# Substitutions in a minibinder against a Bacteroides terminase small subunit

The target is the terminase small subunit from Bacteroides.

Target sequence: MAKLSVKQENFCNYYLECGNASEAYRRAYSCSNMKDESINRKAVELLNNGNIATRVRELQEEQKKQI

Starting binder: SAEKEIEKLIDKRSKEIVKKAKNENEMEDLEQDTAEEIVDMLGKKYIYEKAKKLGKGKLSKKELKDLLDALFNKVERKLKKKVKKILKELQ

Here is the predicted structure of the unmutated complex.
């Protein structure tokens, strides 16, 4: 399993909370100089990263155990 | 000029990123954060200096945002390129 950065880990958790990749990216990263299109692109790039996708699935499984 | 200052920071910070990052994922975060910091510090100065040289009038809020976004993407790309070059030299 790849070692995610702190911000990448936060992105995964925010994504589970809100279901919106762009919003998760805005919460995890500083975006003050970025327009919406760049934020959307960055968010999609993270979701398409295999290590991020794996982490999201792990967290979803953990969430099921707590309910 | 802001342009020269930005290029100096890119060179300096790319070396610091290589030293500091523990893995590729941290390196990518540092590249993103560093690009945002550089644009926060120098982005408007750079854009206004360039607009003045081109004889352009006052920039709208949207035009400034678009140019800051373009600069952010350019700075991040240059940081990634410099970091990659440094890593290659360490092999």
């Amino acid at each position: 399993m790849a070692k995610l950065s702190v911000k990448q880990e936060n992105f995964c958790n925010y994504y589970l909370e809100c279901g919106n990749a762009s919003e998760a990216y805005r919460r995890a990263y500083s975006c003050s100089n970025m327009k919406d299109e760049s934020i959307n692109r960055k968010a999609v790039e993270l979701l398409n990263n295999g290590n991020i996708a794996t982490r999201v699935r792990e967290l979803q499984e953990e969430q099921k155990k707590q309910i | 000029s802001a342009e020269k200052e930005i290029e100096k920071l890119i060179d300096k910070r790319s070396k610091e990123i290589v030293k500091k990052a523990k893995n590729e994922n941290e390196m990518e975060d540092l590249e993103q954060d560093t690009a945002e910091e550089i644009v926060d510090m120098l982005g408007k100065k750079y854009i206004y200096e360039k607009a003045k040289k081109l004889g352009k009038g006052k920039l709208s809020k949207k035009e400034l945002k678009d140019l800051l976004d373009a600069l952010f993407n350019k700075v991040e790309r240059k940081l990634k390129k410099k970091v990659k070059k440094i890593l290659k030299e360490l092999q």

All structures here are computed rather than measured, and every ranking is a prediction drawn from a modelled interface.

## Q32M and K65T

Together, Q32M and K65T rank lower than the starting design, our first template. On binder helix 2, Gln32 hydrogen-bonds to the target's Tyr25 and Ser30 backbone, whereas methionine only lies against Tyr25, Tyr29 and Lys42. On helix 3, threonine loses Lys65's bonds to the target backbone at Ser32 and Met34. Neither substitution can be blamed alone.

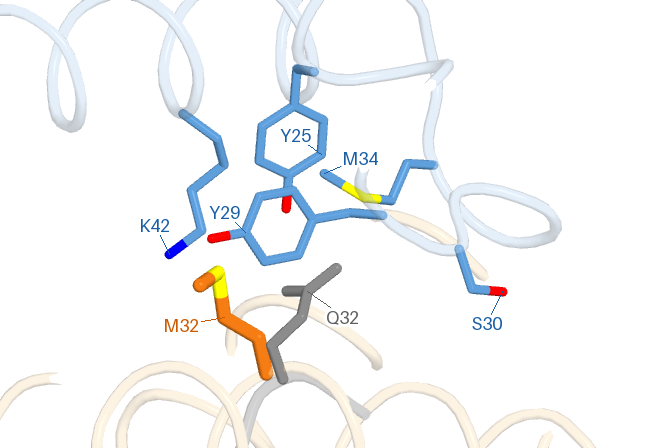
Q32M, old side chain gray and new orange, with target Tyr25, Tyr29, Ser30, Met34 and Lys42 in blue. These views use one predicted model apiece and draw its polar contacts as dashes; the text counts only contacts that most of the models share.

## K65E

K65E ranks higher and becomes the template. Glutamate also gives up those backbone bonds, so they appear dispensable. It merely grazes target Lys35, but binder Asp66 now packs against that lysine, and binder Glu36 gains a hydrogen bond to target Ser30. Replacing a positive charge beside Lys35 with a negative one plausibly helps.

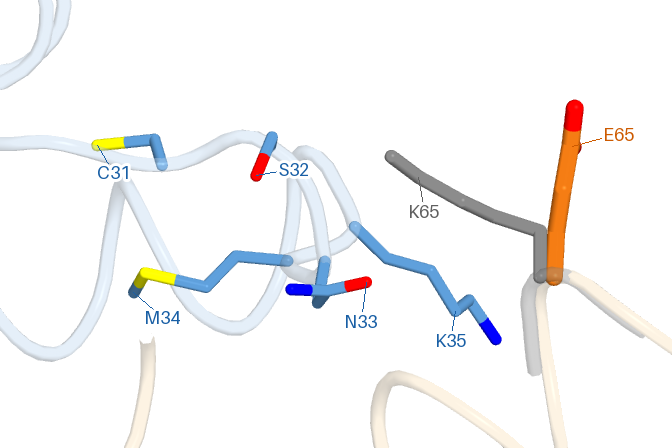
K65E beside target Cys31 through Lys35.

## Q32I and E36Q

With Q32I and E36Q the ranking is essentially unchanged, and the template stays. Ile32 still rests on target Tyr29 but cannot bond to the Ser30 backbone. One helical turn along, Gln36 retains hydrogen bonds to target Ser30 and Asn33 while losing Cys31 and Ser32. An amide seems able to do much of the carboxylate's work.

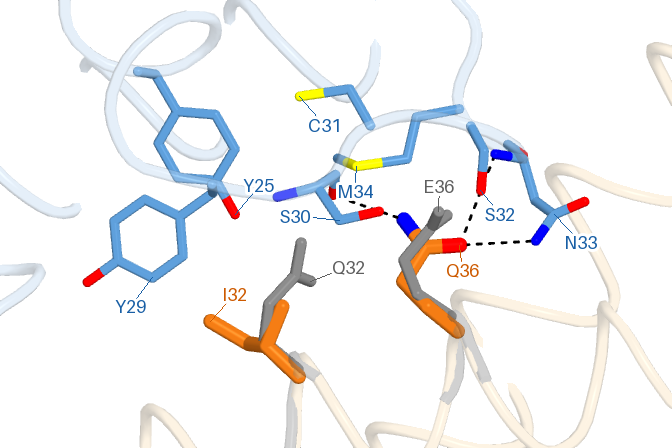
E36Q and Q32I with target Tyr25 and Tyr29 through Met34.

## D29A and G57K

The variant carrying D29A and G57K ranks far lower. Asp29, on helix 2, hydrogen-bonds to target Ser5 and Tyr29, while alanine only brushes Ser5. Binder position 57 lies in a loop with no lasting target contact either way. The missing aspartate is the likelier cause, although replacing a loop glycine could also strain the binder.

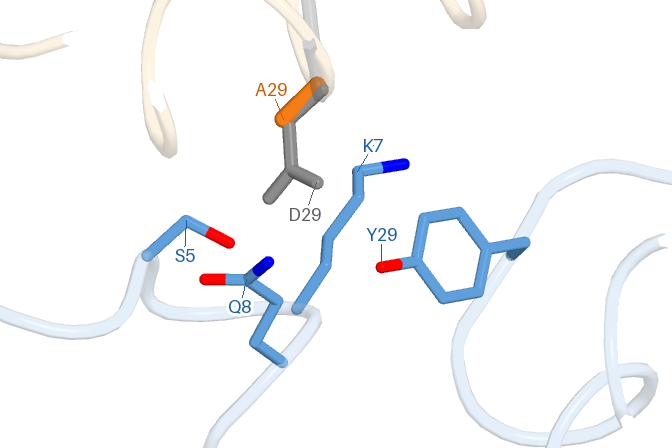
D29A with target Ser5, Lys7, Gln8 and Tyr29.

## L68M and E76M

L68M plus E76M, both on helix 3, ranks far lower too. Leucine and methionine at 68 both scarcely reach target Asn33. Met76, however, forfeits the salt bridge to target Lys42, and binder Asp69 loses its backbone bond to target Asn33. The broken charge pair is a reasonable suspect.

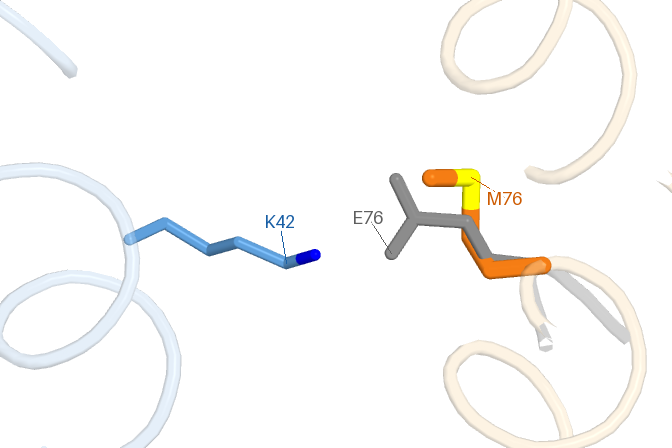
E76M beside target Lys42.

## L68V and N73D

Combining L68V with N73D lowers the ranking. Val68 packs against target Asn33, and Asp73, on helix 3, exchanges hydrogen bonds with target Ser38 and Arg41 for a salt bridge to Arg41. Meanwhile, binder Gln32 shifts from target Tyr29 and Ser30 to Tyr25. The new contacts apparently do not repay the losses.

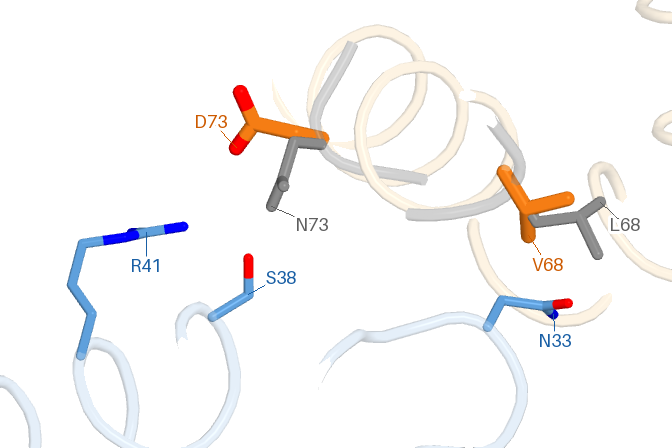
N73D and L68V with target Asn33, Ser38 and Arg41.

## D69F and N73D

D69F with N73D ranks lower. Asp69, on helix 3, hydrogen-bonds to target Ser38 and the backbone of Asn33 and Lys35. Phenylalanine replaces this with packing along the same stretch, and Asp73 now only skims target Ser38. This polar patch probably prefers hydrogen-bond partners to nonpolar cover.

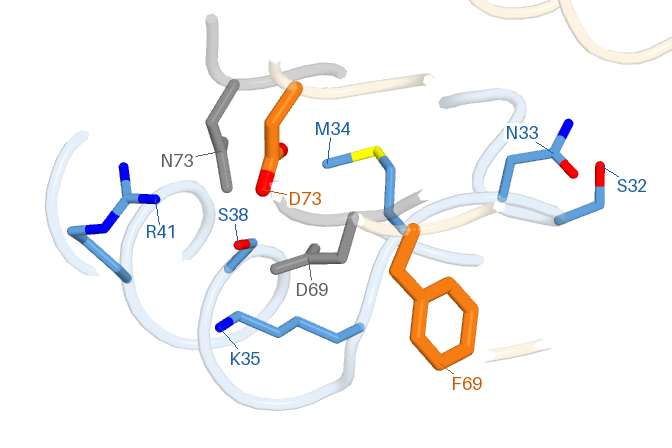
D69F and N73D with target Ser32 through Lys35, Ser38 and Arg41.

## E76Y

On its own, E76Y ranks lower. Tyrosine hydrogen-bonds to target Lys42 and lies against it, but the salt bridge is gone. Since contact survives and the ranking still falls, the negative charge itself seems to matter.

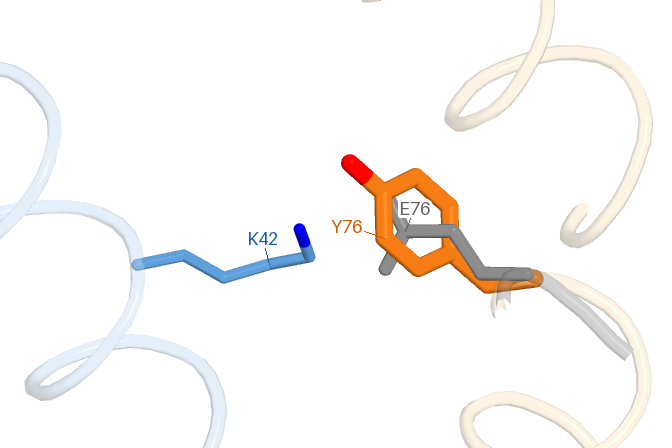
E76Y beside target Lys42.

## D33M and D40N

D33M and D40N, both on helix 2, send the ranking far lower. In the template, Asp33 forms a salt bridge with target Lys7, and Asp40 hydrogen-bonds to target Ser32 and Asn33. The variant cannot be placed reliably, so its contacts are unknown. Chemically, methionine is the harsher change, since it cannot pair with lysine, while asparagine can still hydrogen-bond.

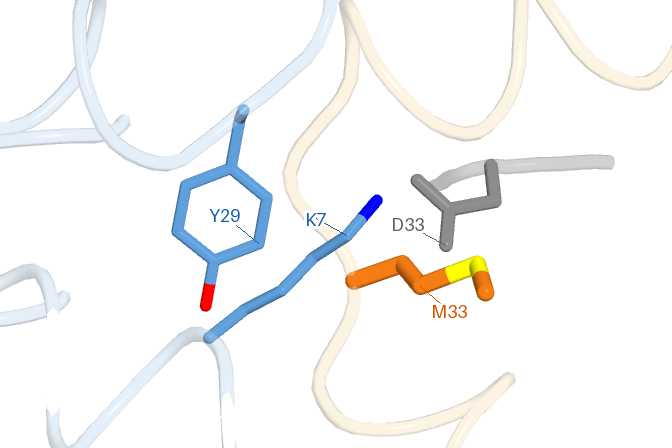
D33M, laid onto the template's pose, with target Lys7 and Tyr29.

## D29N and D40V

The pair D29N and D40V ranks far lower, again without a trustworthy model of the complex. Asparagine neutralizes the binder carboxylate facing target Ser5 and Tyr29, and valine offers no polar side chain to target Ser32 and Asn33. Either could be responsible.

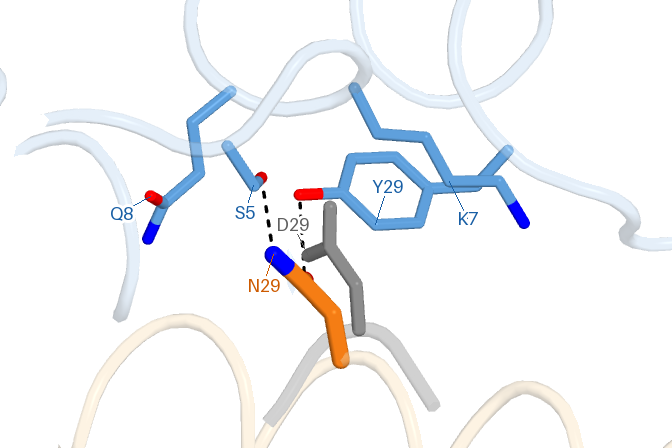
D29N with target Ser5, Lys7, Gln8 and Tyr29.

## D40S and E76K

With D40S and E76K, the variant ranks far lower. The shorter Ser40 reaches target Asn33 but no longer Ser32. Lys76 puts a positive charge next to target Lys42, presumably turning attraction into repulsion, which fits the other replacements of Glu76.

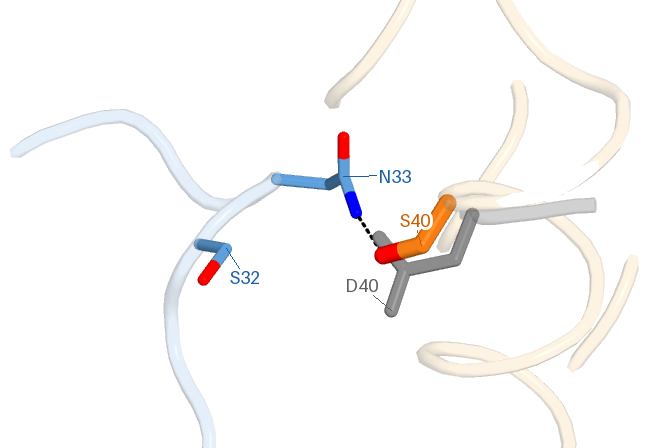
D40S with target Ser32 and Asn33.

## Q32A and D69E

Q32A together with D69E ranks far lower, and its placement is too uncertain to read contacts from. Alanine removes the side chain that met target Tyr29 and Ser30. Glutamate keeps Asp69's charge but may be too long for its bonds to target Lys35 and Ser38.

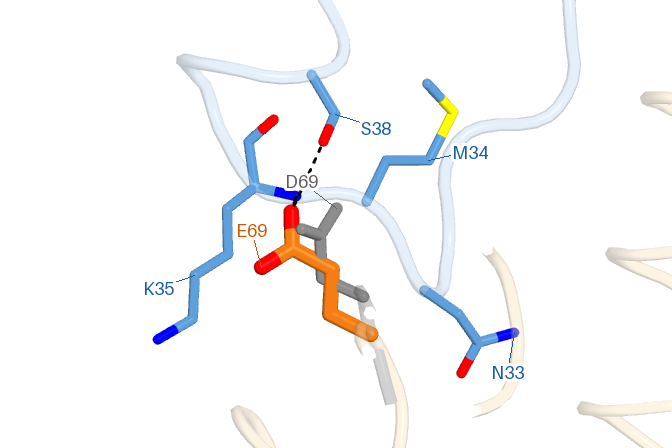
D69E with target Asn33, Met34, Lys35 and Ser38.

## Q32H and D40N

Q32H with D40N ranks higher, and both join K65E in the template. His32 keeps glutamine's contacts with target Tyr29 and the Ser30 backbone, adding a hydrogen bond to Tyr25 and packing against Tyr25 and Met34. A polar ring seems well suited to this partly aromatic patch.

Asn40 preserves the bonds to target Ser32 and Asn33. Its acceptance here suggests that D33M was the main problem in their earlier pairing.

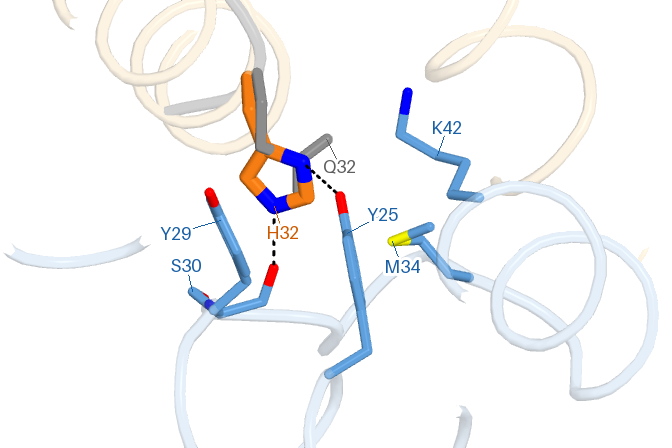
Q32H with target Tyr25, Tyr29, Ser30, Met34 and Lys42.

## N23Y and N73H

Adding N23Y and N73H moves the ranking higher, and this variant becomes the template. In the binder loop before helix 2, Asn23 touches target Ala2 and bonds to the Lys3 backbone. Tyrosine instead lies along target Lys3, Leu4 and Ser5, bonding to the Leu4 backbone. His73 keeps the bond to target Ser38 but loses Arg41.

Nearby, binder Asn25 gains a bond to target Gln8, binder Asp29 trades target Tyr29 for the Lys7 backbone, and binder His32 loses its bond to target Tyr25. Fuller coverage of the target's N-terminal segment may explain the gain, though neither substitution is tested alone.

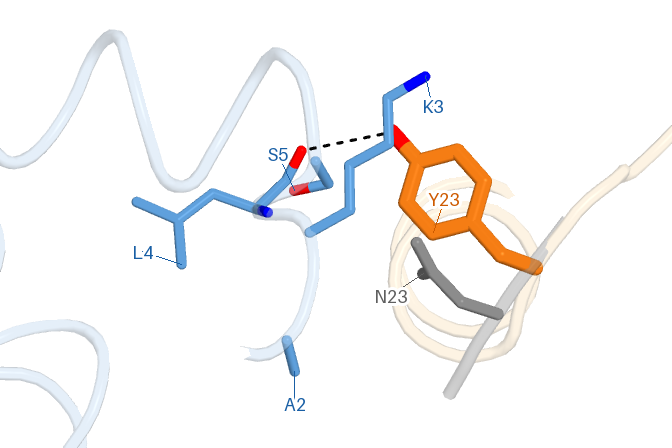
N23Y with target Ala2 through Ser5.

## L68D

L68D ranks about level with the template and is not kept. Aspartate packs against target Asn33, which leucine hardly meets, but adds no hydrogen bond or salt bridge. Position 68 looks peripheral.

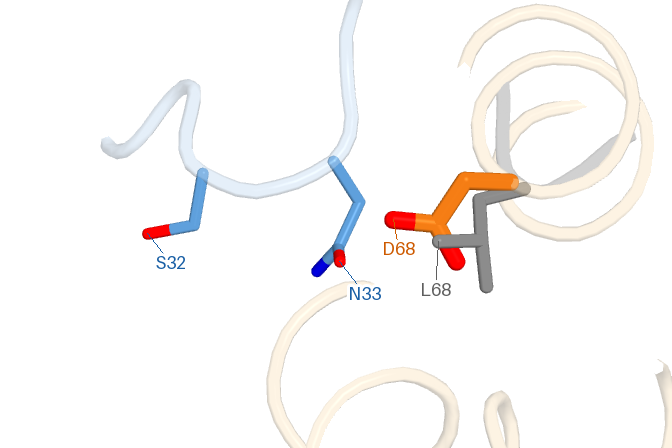
L68D with target Ser32 and Asn33.

## D33N and E36A

The combination of D33N and E36A ranks far lower. Asn33 of the binder still touches target Lys7, without the salt bridge. Ala36 abandons glutamate's hydrogen-bond network across the target loop from Ser30 to Asn33, and binder Tyr23 slips off target Leu4 and Ser5. Losing either acid could account for the fall.

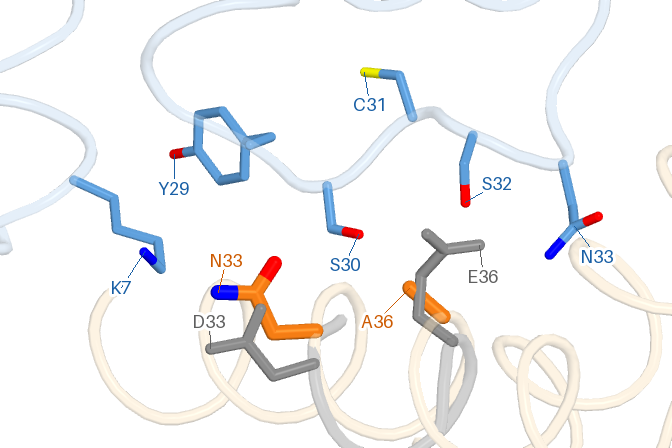
E36A and D33N with target Lys7 and Tyr29 through Asn33.

## The design with N23Y, Q32H, D40N, K65E and N73H

The best design carries these five substitutions and ranks far higher than the start, with a confidently predicted interface.

Final binder: SAEKEIEKLIDKRSKEIVKKAKYENEMEDLEHDTAEEIVNMLGKKYIYEKAKKLGKGKLSKKELEDLLDALFHKVERKLKKKVKKILKELQ

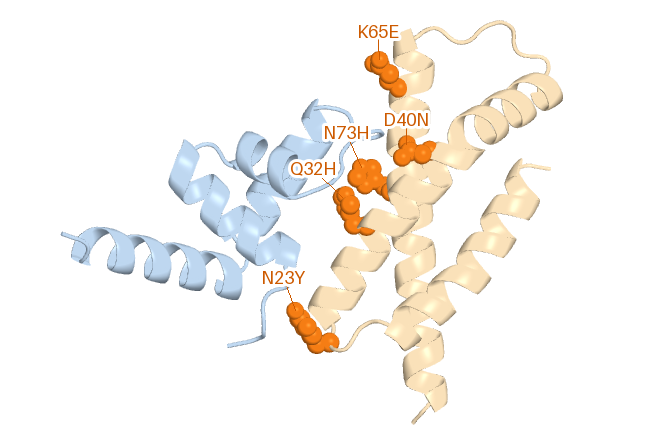
The whole complex, target pale blue and binder pale orange, with side chains that differ from the start as orange spheres.

## What the predictions favor

The predictions favor a largely polar binder face with acids opposite the target's lysines: Asp33 for Lys7, Asp66 for Lys35 and Glu76 for Lys42. At binder position 65, glutamate is preferred to lysine.

The target's stretch from Ser30 to Ser38 calls for hydrogen-bond partners. The binder supplies glutamate or possibly glutamine at 36, aspartate or asparagine at 40, aspartate at 69, and histidine or asparagine at 73, with Val39 and Phe72 adding nonpolar packing. Binder His32 suits target Tyr29 and Ser30, while binder Tyr23, Asn25 and Asp29 hold the target's N-terminal segment.

The rankings argue against neutralizing binder positions 29, 33 or 76, placing a positive charge at 76, trimming 32 or 36 to alanine, and enlarging Asp69. Most of these lessons come from paired substitutions, so the preferences isolated at 65 and 76 are the firmest.